A phenylalanine on a loop, beside strands rich in methionine, marked the binding site on the TfoX-like protein from Paracoccus. The starting design, a 73-residue minibinder, laid two helices against this surface.

Target sequence: MARDPGLEELLRTDIGDLPGLSEKPMFGGLCFMVNGNMMQFVREDGAMYRVGKTNEKAALDLPGTEAMYQRGVRKHGLVWLSGDQFDDDDTRRILTDLARESVQSLPPKE

Starting binder sequence: SEEEELAELVDEENIAFMESLLEMFVDRFLRRMERAGGSESERLLEEFMRELRDFAEFFREYMRRALAEAAAQ

All structures and outcomes described here were computed, and none was measured experimentally.

The loop phenylalanine, target F27, touched binder L21, L22 and F25 on the first helix and E51 and F55 on the second. Binder F17 rested on the target's strands. Each trial began from the best design so far and was compared with it.

## Trial 1: S20M+F58E

Binder S20 touched target M48, while binder F58 lay against target K24, M26, M33 and M38. Replacing both left predicted affinity about the same. The methionine added target M68, K75 and L78 to its contacts, and the glutamate kept only target K24, through a salt bridge. A gain in packing may have offset a loss.

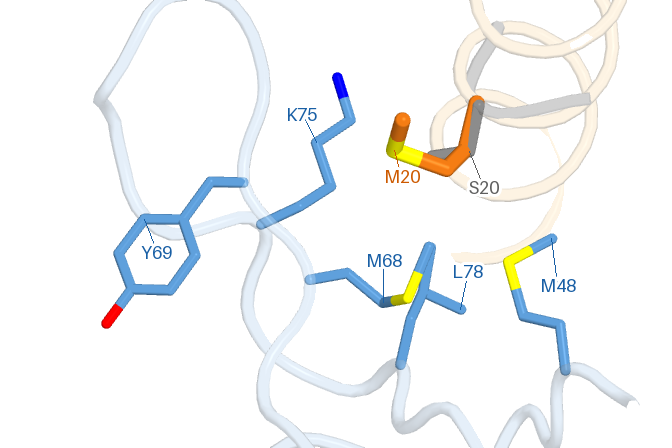
S20M near target M48, M68 and L78, with the old side chain gray, the new one orange and target residues blue. These views use one predicted model apiece and draw its polar contacts as dashes; a bond that most other predictions lack is treated as absent in the text.

## Trial 2: E23H

On the first helix, binder E23 touched target Q70 and formed a salt bridge with target R71. The calculation was indifferent to histidine here. The ring retained Q70 without the bridge, suggesting that the charge pair contributed little.

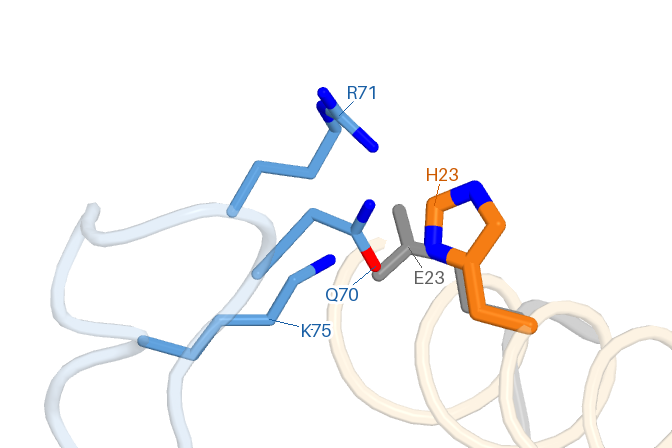
E23H beside target Q70, R71 and K75.

## Trial 3: F17M+L22W

Binder F17 contacted target M38 through F41, M48, R50 and L78, and binder L22 met target F27. The substitutions were neither favored nor disfavored. Methionine preserved the contacts except M39 and R50, and tryptophan stayed against F27. Both positions apparently accepted another hydrophobic shape.

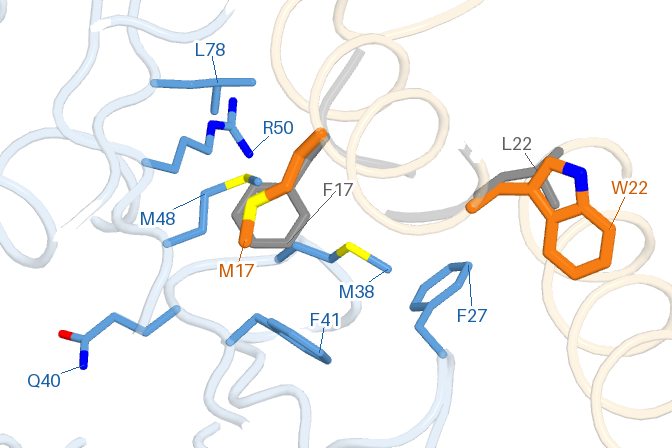
F17M+L22W among target F27, M38, F41 and M48.

## Trial 4: E23D

This substitution shortened the binder glutamate beside target Q70 and R71. Expected affinity hardly moved. Aspartate kept the R71 bridge and let go of Q70, the reverse of histidine, so neither contact seemed essential.

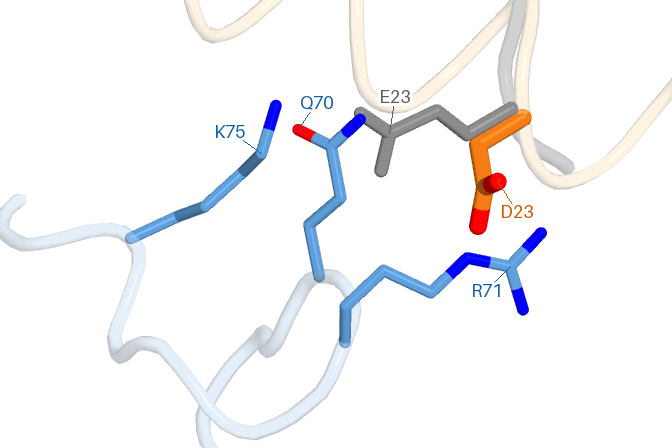
E23D near target Q70 and R71.

## Trial 5: E23D+F58R

The same shortening was paired with arginine in place of binder F58, which covered target K24 and nearby methionines. The calculation strongly disfavored the pair. Aspartate now touched only target Q70. Arginine stayed on target K24 and M26 and hydrogen-bonded to the backbone of P25, but left M33 and M38. Since E23D alone was neutral, the likely cost was positive charge beside a lysine on an otherwise nonpolar patch.

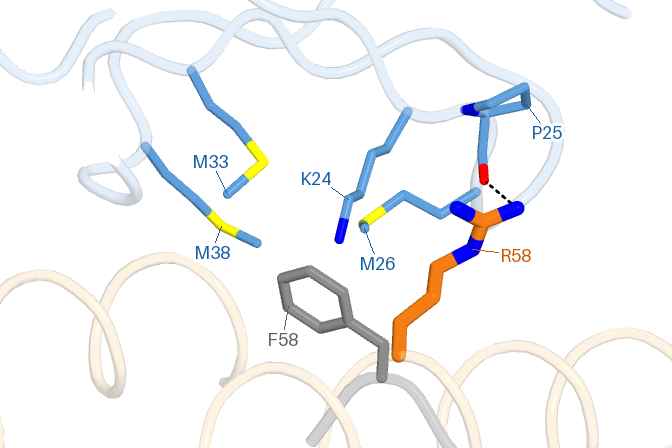
F58R with target K24, P25, M26, M33 and M38.

## Trial 6: N14Y

Binder N14, on the first helix, touched target N37 and M38 and hydrogen-bonded to the backbone of G36 and M38. Tyrosine was expected to reduce affinity. It retained only packing against M38, probably because a bulky ring could not reproduce the small amide's hydrogen bonds.

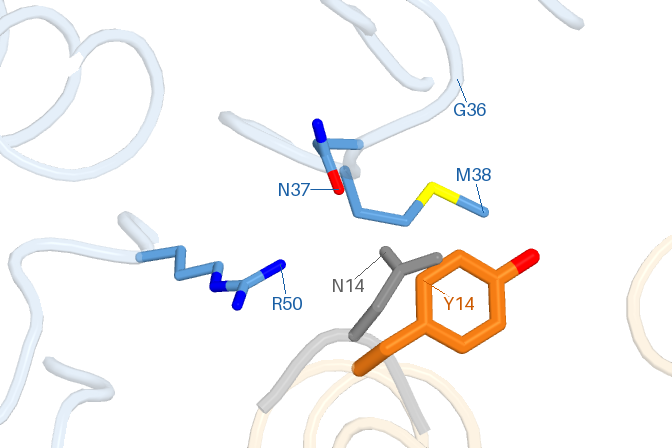
N14Y beside target G36, N37 and M38.

## Trial 7: E13L

Neighboring binder E13 formed a salt bridge with target R50. Leucine was favored by the calculation and carried forward. It settled against target R50, G77 and L78, while binder E12 gained a bridge to target K53 and binder L21 reached target M26. Nonpolar packing, which an arginine's carbon chain can also supply, may have been worth more than the original charge pair.

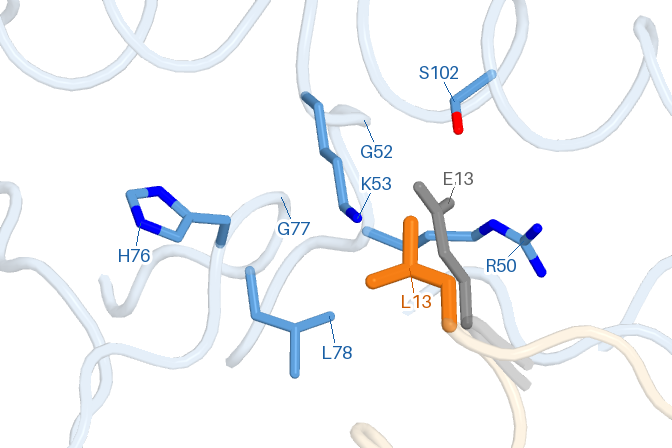
E13L near target R50, G77 and L78.

## Trial 8: L13Y+E51M

Binder L13 lay against target R50, G77 and L78, while binder E51 touched target F27 and hydrogen-bonded to its backbone. Together, the substitutions were expected to reduce affinity. Tyrosine kept only R50, and methionine met target F27 and G28 without the hydrogen bond. Either loss could have been responsible.

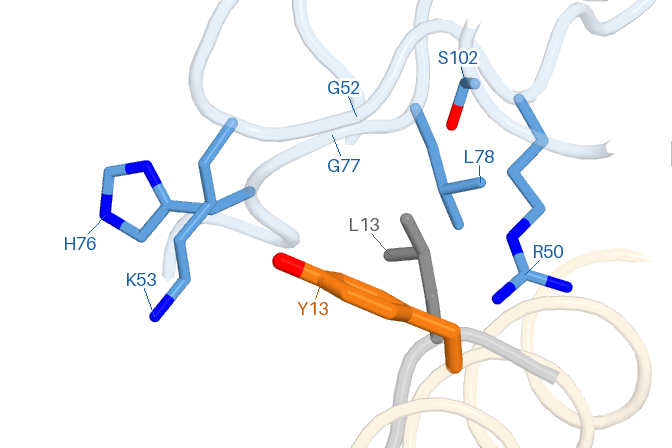
L13Y near target R50, G77 and L78.

## Trial 9: N14I

In the best design so far, binder N14 hydrogen-bonded to target N37, R50 and the M38 backbone. Isoleucine was heavily disfavored by the calculation. It touched the same residues but made none of those bonds. As with tyrosine, packing appeared unable to replace the amide's polar interactions.

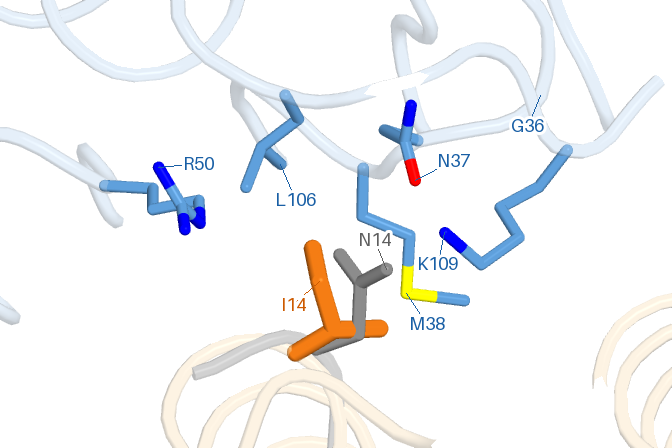
N14I among target N37, M38 and R50.

## Trial 10: E23I+R28K

Binder E23 now touched only target Q70. Further along the helix, binder R28 touched target M1, bonded to its backbone and sat near the like charge of target R43. The calculation showed no real preference. Isoleucine kept Q70, and lysine exchanged the backbone bond for a salt bridge with target E44, perhaps an even trade.

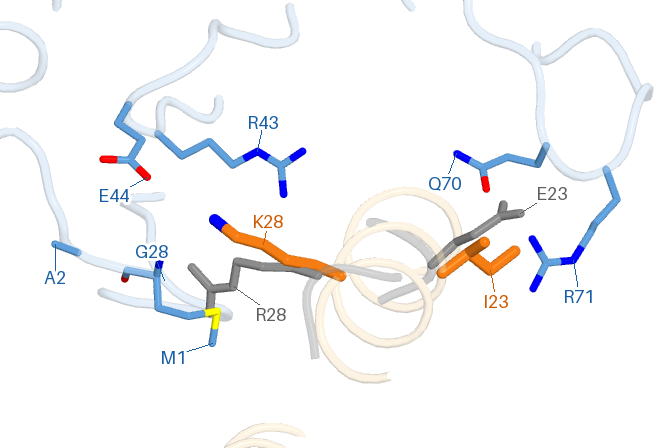
E23I+R28K with target M1, R43, E44 and Q70.

## Trial 11: R28W+F58L

These substitutions replaced binder R28, beside target M1 and R43, and binder F58, on the methionine patch. Predicted affinity held steady. Tryptophan rested on M1, and leucine preserved all of the phenylalanine's partners, suggesting that the patch did not require an aromatic ring.

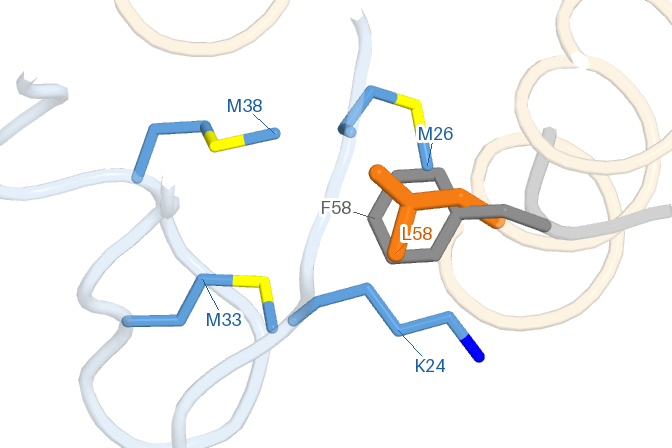
F58L against target K24, M26, M33 and M38.

## Trial 12: E69R

Binder E69, late in the second helix, had no persistent target contact. Reversing its charge made little difference to the calculation. Arginine reached target K109, a peripheral contact that apparently added little.

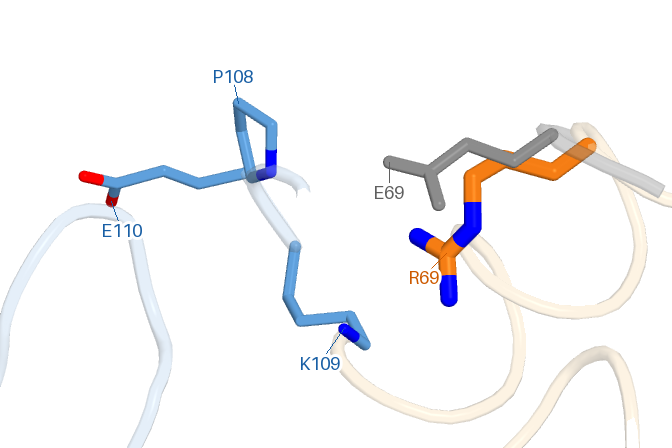
E69R near target P108, K109 and E110.

## Trial 13: F17Y+F58E

Binder F17 sat among target M38 through F41, M48, R50 and L78, and binder F58 covered the methionine patch. This pair was expected to reduce affinity sharply. The binder could no longer be placed reliably, leaving no contacts to interpret. F58E had been tolerated alongside S20M, so burying the tyrosine hydroxyl was a plausible cost, though it was not tested alone.

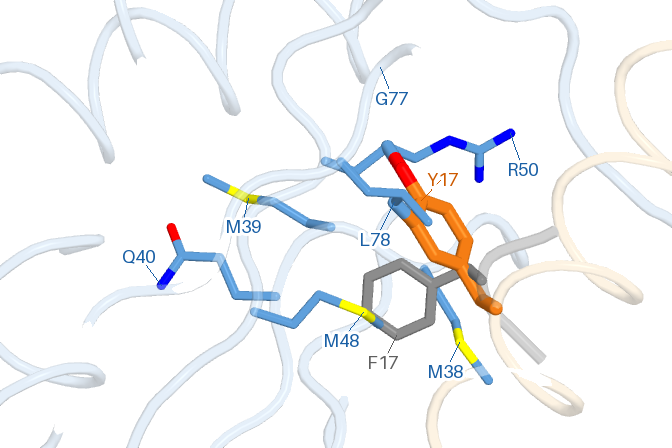
F17Y with target M38, Q40, M48 and L78.

## Trial 14: R28L

Leucine replaced binder R28, which bonded to the backbone of target M1 near target R43. The result was a computed tie. Only packing against M1 remained, and relief from charge repulsion may have balanced the lost bond.

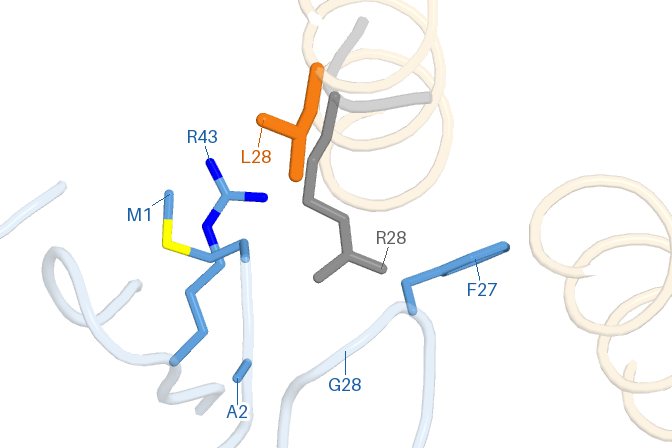
R28L beside target M1 and R43.

## Trial 15: E8R+F25Y

On the first helix, binder E8 lacked a stable target contact, and binder F25 leaned on target F27. The pair was expected to enhance affinity, and both substitutions were carried forward. Arginine found no steady partner, and tyrosine stayed on F27. Elsewhere, binder L6 reached target P107 and binder V10 reached target P107 and K109, while binder D11 and L13 lost target R50 and binder E12 lost target K53. The helix may have shifted, but the local contacts did not explain the gain or identify its source.

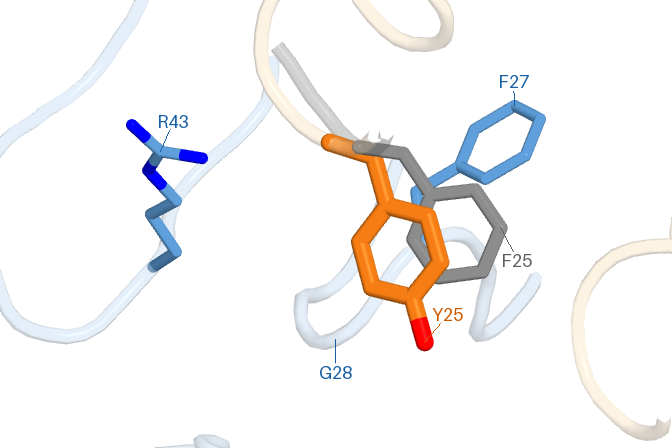
F25Y near target F27, G28 and R43.

## Trial 16: L9E+L21A

Binder L9 had no lasting target contact, whereas binder L21 nestled among target M26, F27, F41 and M48. The calculation disfavored the change. Glutamate only grazed target K53, alanine lost both methionines, and binder L6 and V10 lost their contacts. An underfilled hydrophobic site was a likely cause, although L9E could have contributed.

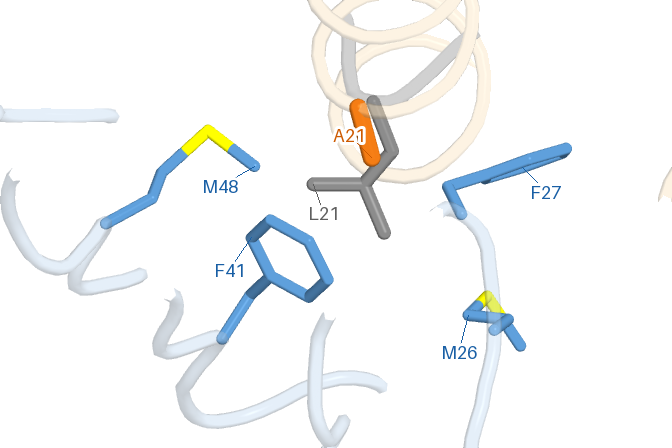
L21A among target M26, F27, F41 and M48.

## Trial 17: E23F+L52H

Binder E23 touched target Q70, and binder L52, on the second helix, just brushed target F27. A large reduction in affinity was expected. Phenylalanine kept Q70 and histidine hydrogen-bonded to target R43, but binder E19 lost its hold on Q70. The larger ring may have displaced E19, or the polar histidine may have disturbed packing between the helices.

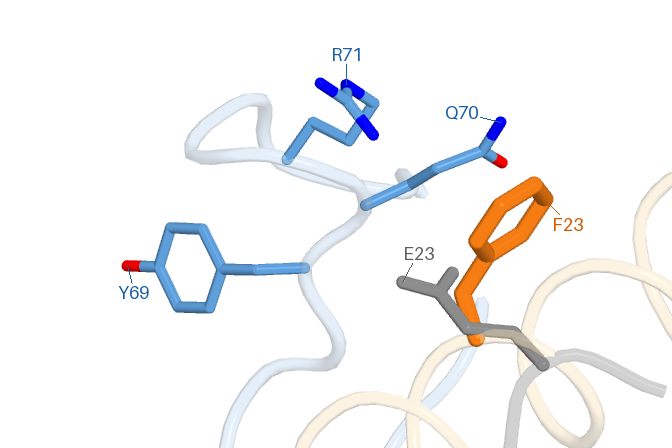
E23F beside target Y69, Q70 and R71.

## Trial 18: L6Y+E23Q

Binder L6 rested on target P107, and binder E23 on target Q70. These substitutions were disfavored by the calculation. Tyrosine found no stable partner, glutamine scarcely reached Q70, and binder V10 and D11 lost their contacts with the target's C-terminal loop. Release of that loop offered a possible explanation, with neither substitution isolated.

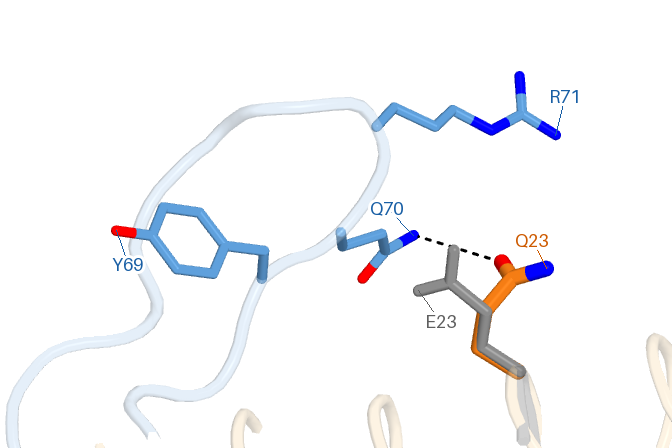
E23Q beside target Y69, Q70 and R71.

## What the predictions favored

The best design overall carried E8R+E13L+F25Y, and the calculation strongly favored it over the start, with a confidently predicted interface.

Final binder sequence: SEEEELARLVDELNIAFMESLLEMYVDRFLRRMERAGGSESERLLEEFMRELRDFAEFFREYMRRALAEAAAQ

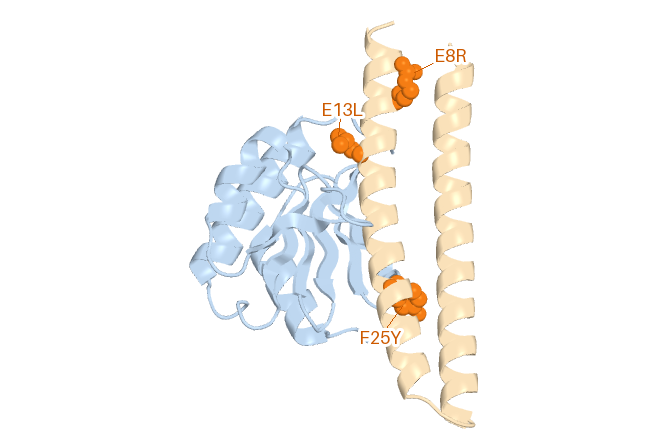
The final complex, with the target pale blue, the binder pale orange and the side chains of E8R+E13L+F25Y as orange spheres.

The predictions favored a hydrophobic core, with binder F17 and L21 on the target's strands and binder L22, Y25 and F55 around target F27. Beside that core they favored asparagine at binder position 14, hydrogen-bonded to the target backbone. Leucine was preferred to glutamate at binder position 13, although its contacts did not persist, and binder R8 and Y25 were favored as a pair. Aliphatic binder L6 and V10 extended the interface to target P107.

Binder positions 23 and 28 accepted varied side chains, as did 58, where arginine was nevertheless the likely liability. The clearest change to avoid was trading the amide of binder N14 for hydrophobic bulk. Paired substitutions also cautioned, less certainly, against tyrosine at binder positions 6, 13 and 17, alanine at 21, phenylalanine at 23, methionine at 51 and histidine at 52.